Interviewer: The target is a ferritin-like diiron domain-containing protein from a Euryarchaeota archaeon.

Target sequence: MSKELIDGLNQSLQLEIMAIIMYLNHSYMVFGPNRKAMSDTLKGIARQEMNHMETLSKRIVGLGGVPTVKYPQINQTDRIEEMLKNDINAEKGGIERYKRNRELAEREGDLPTVNMLDTIIQQEQEHLDEFNNMMKHNPL

Starting minibinder: NEDLEFYDKLLAKLKEEVNLDNLHEAAKKVTALIAEGDGPKLGKSFGKFISRVGSSDDEEDRKWAVLILKAIWAIFEAQEERREKAARQ

Folding the sequences together gives this model.
């Protein structure tokens, strides 16, 4: 088993932990007429990221690694546009890391890990699309 | 207030009873201690608590946030799986 793949999966796990905590923070800091809808969406996405956290942890253990408890520091903001920009950047960075992990797993012939990563990448793209849509404004 | 106080007391209890030198064993102990209570509560007070501890400048606090998050999610997922199996029968 490649140490490089285990390290890459742990990097994805760090980004997932950061995303979970950041999205939960945003979910109860949103105010105004759209508060409930945005908060519910953020909590729903955070729950899916919790599934990713468990899946990554199990795979890392299965490869003989140790799942990390580290993650990047989260910068708090009370500005909704900055929240969504940070959420978008987190999704983009997460997808990029997962694509690199997929290349490593494929090179090693680890098809179960490739299938796992393909599923997660699809779900992360849905999150990115949702955050991008939340940034959009309809004409008045 | 009472709900935030509950989570602060939980963190204090975990820090007293759990050693972070072995993270695998720490995760097991954290899960067991949280399971002794009334189960996971994924509400506003938990969200505020985990966001505060998870955004701390103190690296030890951030480790506690991860362990608590993993434990509550594992307990919640087990409860949801039981609900889904019961609904299908």
């Amino acid at each position: 088993m490649s140490k490089e793949l285990i390290d890459g999966l742990n990097q994805s796990l760090q980004l997932e932990i950061m995303a979970i905590i950041m999205y939960l923070n945003h979910s109860y800091m949103v105010f105004g007429p759209n508060r409930k809808a945005m908060s519910d969406t953020l909590k729903g996405i955070a729950r899916q990221e919790m599934n990713h956290m468990e899946t990554l942890s199990k795979r890392i253990v299965g490869l003989g690694g140790v799942p990390t408890v580290k993650y990047p520091q989260i910068n708090q903001t009370d500005r909704i546009e900055e929240m969504l920009k940070n959420d978008i950047n987190a999704e983009k960075g997460g997808i990029e890391r997962y694509k690199r992990n997929r290349e490593l797993a494929e090179r090693e012939g680890d098809l179960p890990t490739v299938n796992m990563l393909d599923t997660i990448i699809q779900q992360e793209q849905e999150h990115l699309d949702e955050f991008n849509n939340m940034m959009k404004h309809n004409p008045l | 207030n009472e709900d935030l106080e509950f989570y602060d007391k939980l963190l204090a209890k975990l820090k007293e009873e759990v050693n972070l030198d072995n993270l695998h064993e720490a995760a097991k102990k954290v899960t067991a201690l949280i399971a002794e209570g009334d189960g996971p509560k994924l509400g506003k007070s938990f969200g505020k608590f985990i966001s505060r501890v998870g955004s701390s400048d103190d690296e030890e606090d951030r480790k506690w946030a991860v362990l608590i998050l993993k434990a509550i999610w594992a307990i919640f997922e087990a409860q949801e799986e039981r609900r889904e199996k019961a609904a299908r029968q």

Designer: All the structures and outcomes here are model predictions, with no experimental test behind them.

Interviewer: The first candidate changes the binder's Leu42 to Asn and Lys63 to Glu. Leu42 only grazes target Arg47, and Lys63 only grazes target Val69. What happens?

Designer: It is predicted to bind far better and becomes the reference, the design to beat. Asn42 makes no stable contact, but Glu63 rests on target Val69 and forms a salt bridge with target Lys70, as does the binder's Glu59. Swapping a positive charge for a negative one beside that lysine plausibly helps, though the two substitutions aren't separated.

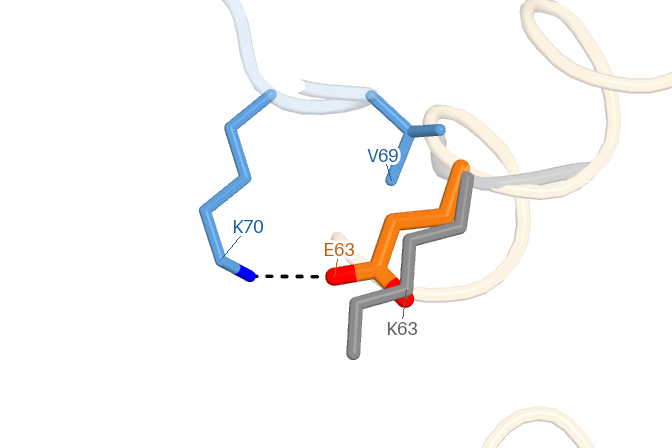
Lys63 to Glu beside target Val69 and Lys70, with the old side chain gray, the new one orange and target residues blue. Throughout, dashed lines are the polar contacts of just the one model drawn; the text counts only contacts that most of the models share.

Interviewer: What about the binder's Lys70 to Arg and Trp73 to Tyr? The lysine lies on target Met53 and hydrogen-bonds to the Thr68 backbone, while the tryptophan covers target Arg47 and Met50.

Designer: The pair is expected to enhance affinity, and both carry forward. Arg70 lies across target Met53 and Pro67, and Tyr73 meets target Met50, Asn51 and Glu54. Both combine packing surface with a polar tip, which may suit this partly greasy, partly polar patch.

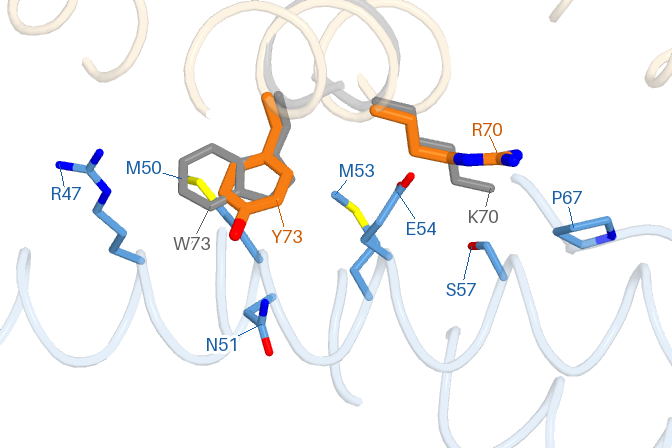
Trp73 to Tyr and Lys70 to Arg, with target Arg47, Met50, Asn51, Met53, Glu54 and Pro67.

Interviewer: Next are Asn42 to Leu, Lys44 to Glu, Ser51 to Ala and Glu77 to Leu. Asn42 has no lasting contact, Lys44 brushes target Tyr28, Ser51 sits against target Leu24 and Tyr28, and Glu77 pairs with target Arg47.

Designer: This ranks better and is the new reference. The restored Leu42 touches target Arg47 and makes a backbone hydrogen bond with it. Glu44 rests on target Tyr28 and pairs with Lys43. Ala51 nestles among target Leu24, Asn25 and Tyr28, with a backbone hydrogen bond to Asn25, and Leu77 leans on target Glu54. Better charge matching and snugger packing could both contribute.

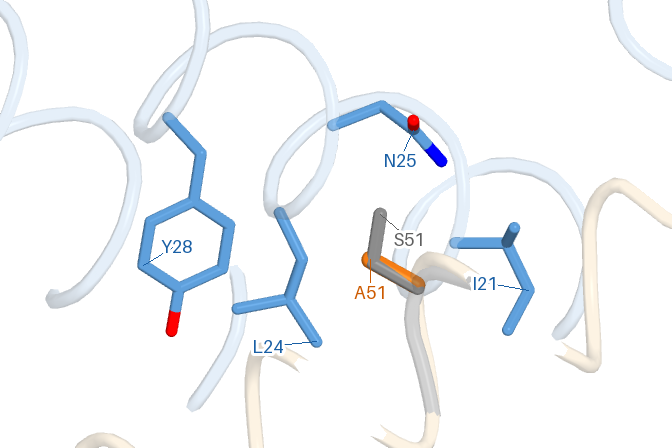
Ser51 to Ala among target Ile21, Leu24, Asn25 and Tyr28.

Interviewer: And Leu23 to Pro with Glu63 to Arg? Leu23 touches target Val66 and Val69, and Glu63 has its contacts with target Val69 and Lys70.

Designer: Predicted binding is about the same, so the reference stays. Both new residues still touch target Val69. The salt bridge from position 63 goes, along with several backbone hydrogen bonds, while binder Tyr73 gains packing. The changes may offset each other, but that bridge looks less important than it first seemed.

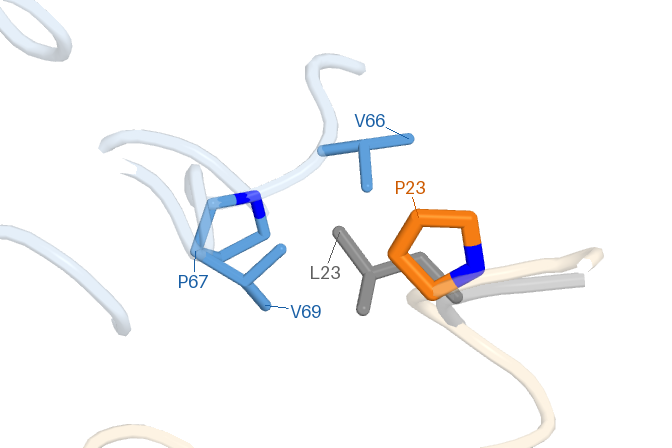
Leu23 to Pro near target Val66, Pro67 and Val69.

Interviewer: Suppose we change that same Glu63 to Val, and Tyr73 to Trp, where the tyrosine meets target Met50, Asn51 and Glu54.

Designer: It ranks about level, and neither is kept. Val63 retains the packing on target Val69 without the bridge. Trp73 spreads over target Arg47, Met50, Asn51 and Met53 and adds hydrogen bonds, while binder Leu42 loses hold of target Arg47. Either aromatic ring seems acceptable at 73.

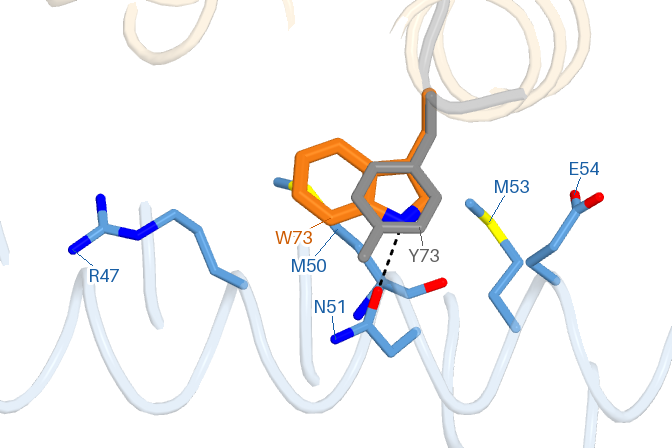
Tyr73 to Trp against target Arg47, Met50, Asn51, Met53 and Glu54.

Interviewer: Now take Glu44 to Asp, Arg62 to Glu, Leu69 to Ala and Phe76 to Ile. Glu44 contacts target Tyr28 and Lys43, Arg62 lies on target Tyr71, Leu69 sits among target Ile20, Met50 and Met53, and Phe76 skims target Arg47.

Designer: That set is predicted to weaken binding greatly, and no reliable complex emerges. Shrinking Leu69 would leave a gap in a hydrophobic patch, and Glu62 offers the tyrosine less surface, but no single cause can be assigned.

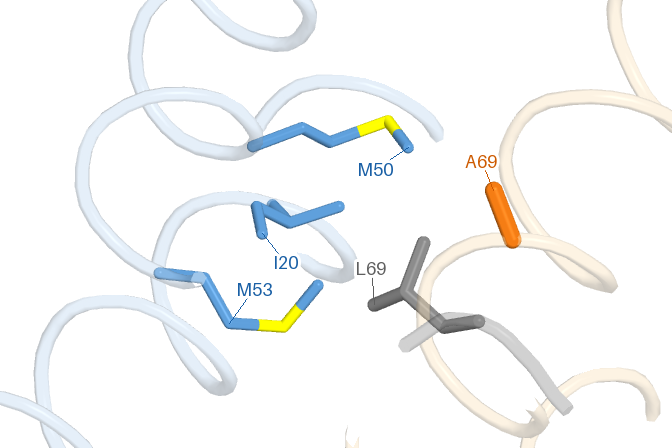
Leu69 to Ala facing target Ile20, Met50 and Met53.

Interviewer: How about Leu23 to Tyr, Ser55 to Asn, Arg70 to Gln and Ala74 to Gly? Leu23 touches target Val66 and Val69, Ser55 hydrogen-bonds to target Asn25, Arg70 spans target Met53 and Pro67, and Ala74 just reaches target Glu54.

Designer: It is predicted to bind worse, so the reference holds. Tyr23 adds target Pro67, but Gln70 keeps only Met53, Asn55 trades its hydrogen bond for contact with target Gln76, and Gly74 has no stable partner. Binder Lys48 and Ala51 also lose backbone hydrogen bonds. Several small losses may add up, and glycine could loosen the helix.

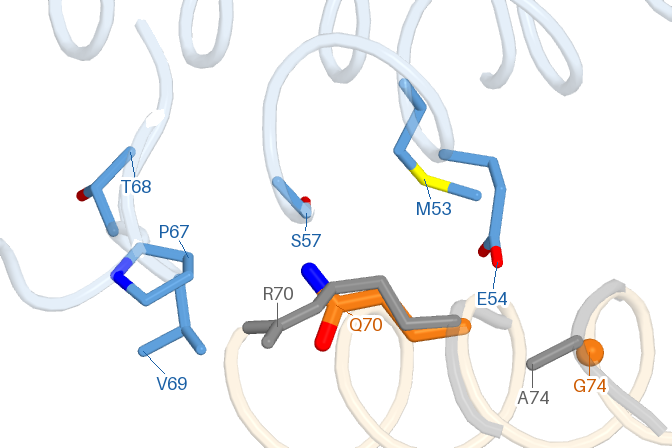
Arg70 to Gln and Ala74 to Gly, with target Met53, Glu54, Ser57 and Pro67.

Interviewer: What of Lys48 to Glu and Ala51 to Asp? Lys48 lies on target Tyr28 and makes a backbone hydrogen bond with it, and Ala51 is tucked against target Leu24, Asn25 and Tyr28.

Designer: They are expected to reduce affinity sharply, and the binder's placement becomes uncertain. Aspartate would bury a charge in a tight spot, giving up its water with no positive partner in return. Glu48 may add to the cost.

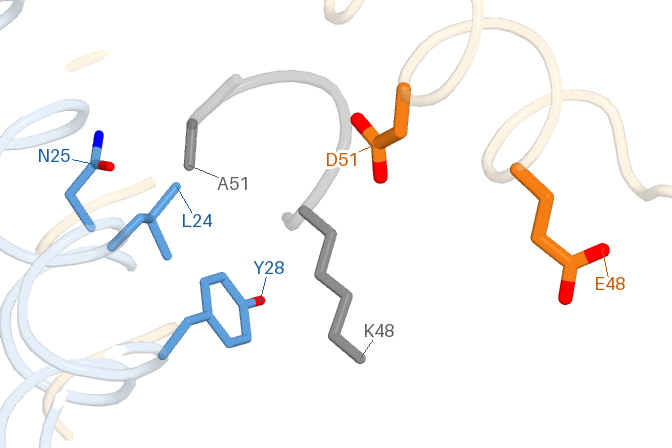
Ala51 to Asp and Lys48 to Glu, laid onto the reference pose near target Leu24, Asn25 and Tyr28.

Interviewer: Then Ser56 to Leu and Arg70 to Leu? The loop serine is in faint contact with target Gln73, and the arginine covers target Met53 and Pro67.

Designer: This candidate ranks far worse, with no trustworthy arrangement to inspect. Leucine is hydrophobic enough for methionine and proline, but it lacks arginine's reach and polar end, which may matter. The loop change could also be responsible.

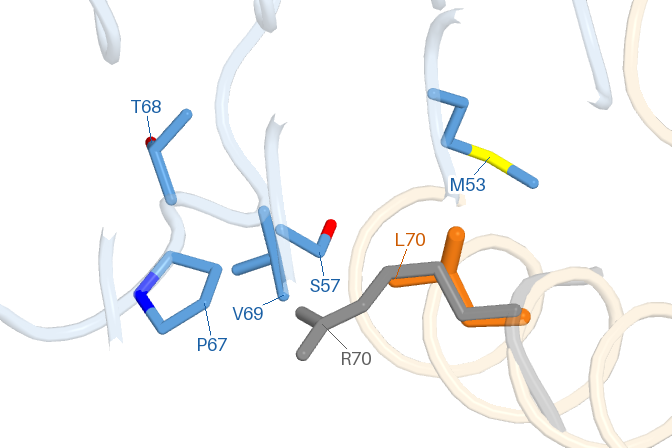
Arg70 to Leu, laid onto the reference pose near target Met53, Ser57, Pro67 and Thr68.

Interviewer: Another combines Gly54 to Met with Arg70 to Val. Gly54 makes a backbone hydrogen bond with target Tyr71, and Arg70 again starts on target Met53 and Pro67.

Designer: Binding is predicted to be much worse, and the docking is unresolved. Glycine probably permits a close approach that methionine would obstruct. Valine is short and a poor helix former, and so far every move away from a long basic residue at 70 has accompanied a loss.

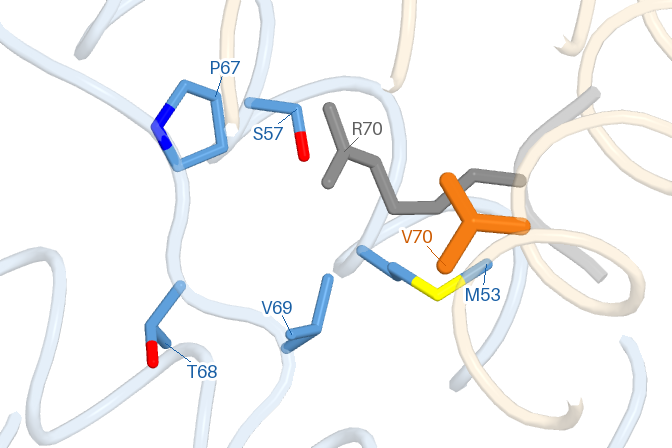
Arg70 to Val beside target Met53, Ser57, Pro67 and Thr68.

Interviewer: Consider the binder's Val66 to Glu and Leu69 to Gln. The valine contacts target Ile17, Val69 and Tyr71, and the leucine contacts target Ile20, Met50 and Met53.

Designer: The pair is predicted to weaken binding severely, leaving no dependable pose. These residues sit about a turn apart on the binder's fourth helix, facing a hydrophobic stretch. Polar groups there would probably be buried without partners.

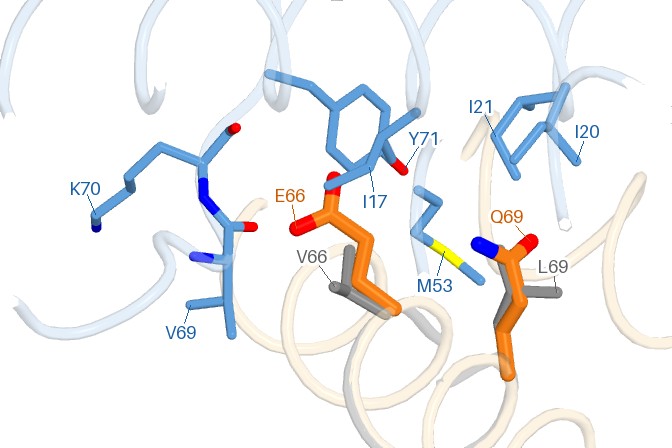
Leu69 to Gln and Val66 to Glu, laid onto the reference pose near target Ile17, Ile20, Met53, Val69 and Tyr71.

Interviewer: What happens with Leu67 to Phe and Tyr73 to Arg? Leu67 touches target Val69, and Tyr73 lies over target Met50, Asn51 and Glu54.

Designer: Expected affinity falls a long way, and the model cannot settle on a complex. Arginine might pair with target Glu54, but it removes the ring and brings positive charge near target Arg47. Phe67 may also crowd its site.

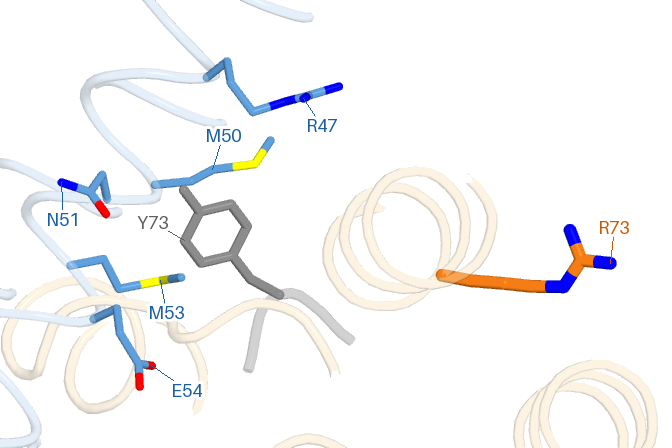
Tyr73 to Arg, laid onto the reference pose among target Arg47, Met50, Asn51, Met53 and Glu54.

Interviewer: And Ile50 to Pro with Phe76 to Tyr? Ile50 rests on target Leu24, while Phe76 hardly meets target Arg47.

Designer: It ranks much worse. Tyr76 does settle against target Arg47, but Pro50 leaves target Leu24 and only grazes Ile21. Binder Leu42 loses its contacts, and Ala51 its hydrogen bond. Proline lacks the amide hydrogen a helix needs, so it may distort the third helix.

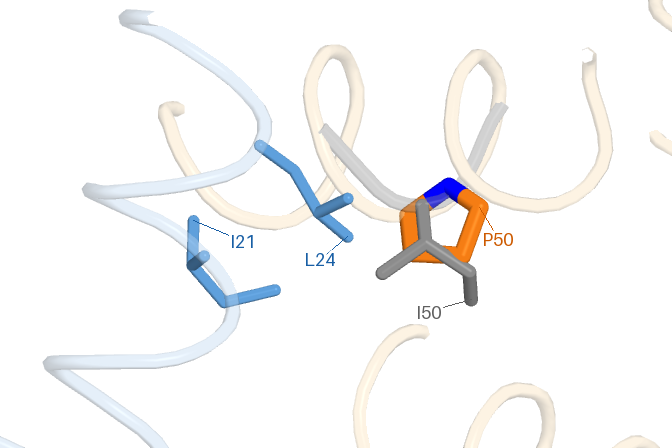
Ile50 to Pro near target Ile21 and Leu24.

Interviewer: Next come Glu59 to Asp and Arg62 to Phe. Glu59 pairs with target Lys70, and Arg62 lies along target Tyr71.

Designer: These are predicted to bind far worse, without a credible pose. Aspartate keeps the charge and phenylalanine could in principle stack on tyrosine, so the cause is unclear. Arginine's length and flexibility may suit position 62 better than a rigid ring.

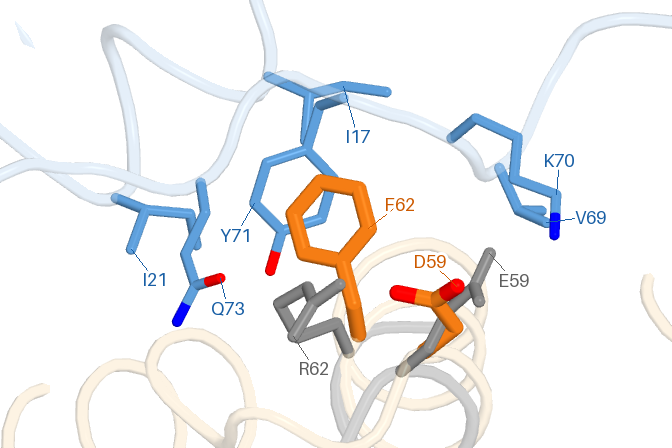
Arg62 to Phe and Glu59 to Asp, laid onto the reference pose near target Ile17, Lys70, Tyr71 and Gln73.

Interviewer: What about Leu33 to Ile and Trp64 to Tyr? Neither original residue has a stable contact with the target.

Designer: The pair is predicted to strengthen binding, and this becomes the reference. Neither new residue engages the target, and binder Leu42 even loses its backbone hydrogen bond, so the contacts don't explain the gain. An effect on the binder's own packing is possible.

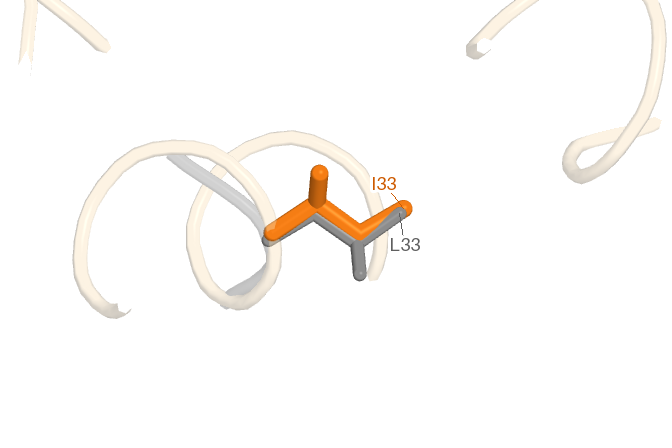
Leu33 to Ile, with no target residue close enough to be drawn.

Interviewer: Then the binder's Ala51 to Tyr and Val66 to Met? Ala51 fits against target Leu24, Asn25 and Tyr28, and Val66 against target Ile17, Val69 and Tyr71.

Designer: They are expected to reduce affinity substantially. Met66 keeps its partners and adds target Ile21. Tyr51 leaves target Leu24 and Tyr28 for Ile21 and Gln76, hydrogen-bonding to the latter. Meanwhile binder Glu44 loses its salt bridge and Lys48 its backbone hydrogen bond. The added bulk seems to push the third helix out of place.

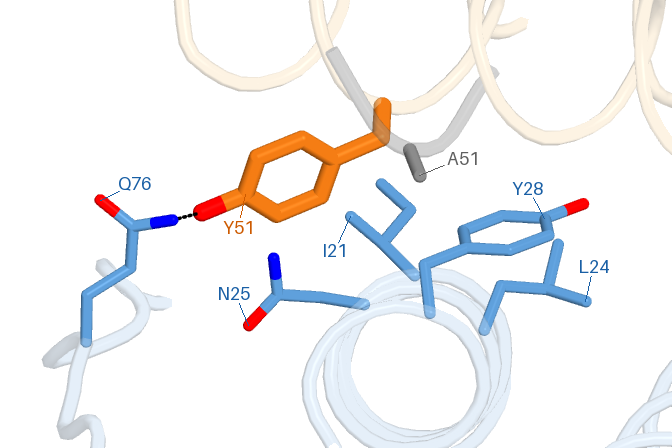
Ala51 to Tyr among target Ile21, Leu24, Asn25, Tyr28 and Gln76.

Interviewer: How do Glu44 to Asp and Glu59 to Arg fare? Glu44 touches target Tyr28 and pairs with Lys43, and Glu59 pairs with target Lys70.

Designer: The ranking is essentially unchanged, and so is the reference. Asp44 keeps both contacts and adds a hydrogen bond to target Tyr28, which suggests it wasn't the problem in its earlier appearance. Arg59 puts like charge near target Lys70 with no evident net cost, perhaps because binder Glu63 remains.

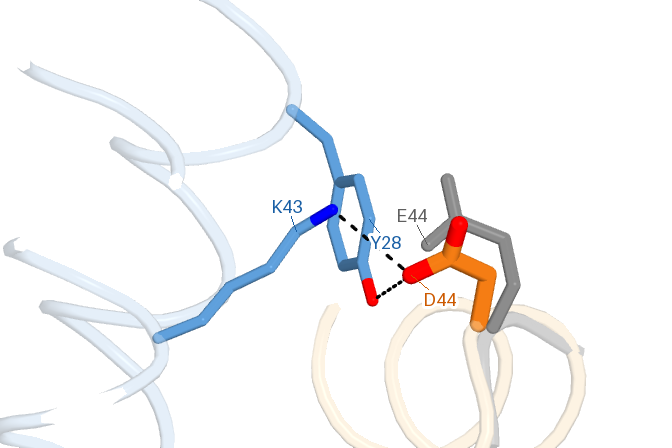
Glu44 to Asp beside target Tyr28 and Lys43.

Interviewer: And Leu69 to Tyr with Tyr73 to Glu? Leu69 sits among target Ile20, Met50 and Met53. Tyr73 covers target Met50, Asn51 and Glu54, hydrogen-bonding to Asn51.

Designer: This ranks far worse and yields no convincing complex. Tyrosine may be too large for the leucine's site, while Glu73 gives up the ring and puts an acid near target Glu54.

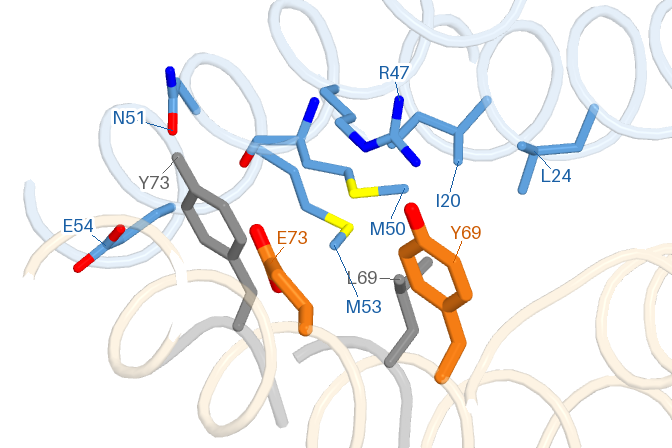
Tyr73 to Glu and Leu69 to Tyr, with target Ile20, Arg47, Met50, Asn51, Met53 and Glu54.

Interviewer: Take Glu44 to Met, Gly47 to Glu, Arg62 to Ala and Leu67 to Glu. Glu44 contacts target Tyr28 and Lys43, Gly47 brushes target Leu24 and Tyr28, Arg62 lies on target Tyr71, and Leu67 on target Val69.

Designer: The set is predicted to bind much worse, and its position on the target is uncertain. It removes a salt bridge, strips packing from target Tyr71 and places two acids against hydrophobic residues. Any of these could contribute.

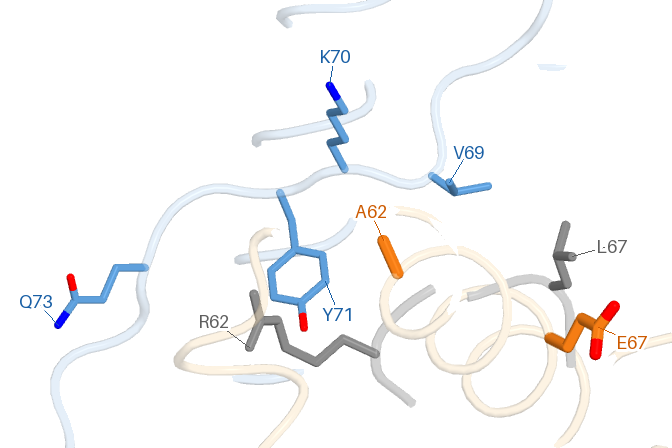
Arg62 to Ala and Leu67 to Glu near target Val69, Lys70, Tyr71 and Gln73.

Interviewer: Which design comes out best?

Designer: The reference that gains Leu33 to Ile and Trp64 to Tyr. It also carries Lys44 to Glu, Ser51 to Ala, Lys63 to Glu, Lys70 to Arg, Trp73 to Tyr and Glu77 to Leu. It is predicted to bind far better than the start, with a confidently modelled interface.

Final sequence: NEDLEFYDKLLAKLKEEVNLDNLHEAAKKVTAIIAEGDGPKLGESFGKFIARVGSSDDEEDREYAVLILRAIYAIFLAQEERREKAARQ

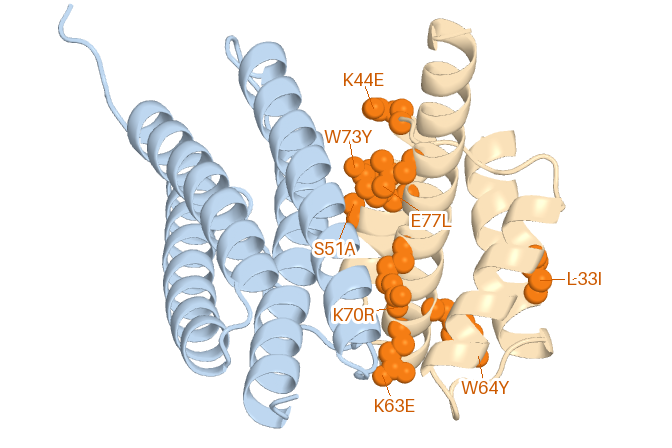
The final complex, with the target pale blue, the binder pale orange and side chains that differ from the start as orange spheres.

Interviewer: So what does this target want from a binder?

Designer: Since substitutions come in groups, each preference is an inference. On the binder's fourth helix, the predictions favor medium aliphatic residues at 66, 67 and 69, covering target Ile17, Ile20, Met50, Met53 and Val69. Around them they favor arginine at 62 against target Tyr71, a long basic residue at 70 and an aromatic ring at 73.

On the third helix they favor an acid at 44 for target Lys43, Lys48 on target Tyr28, Ile50 on target Leu24, and small residues at 47, 51 and 54. Binder acids at 59 and 63 complement target Lys70, though either looks dispensable while the other remains.

The predictions disfavor polar groups on the hydrophobic patch, charge or bulk at 51, proline at 50, shorter side chains at 62 or 70, and losing the ring at 73.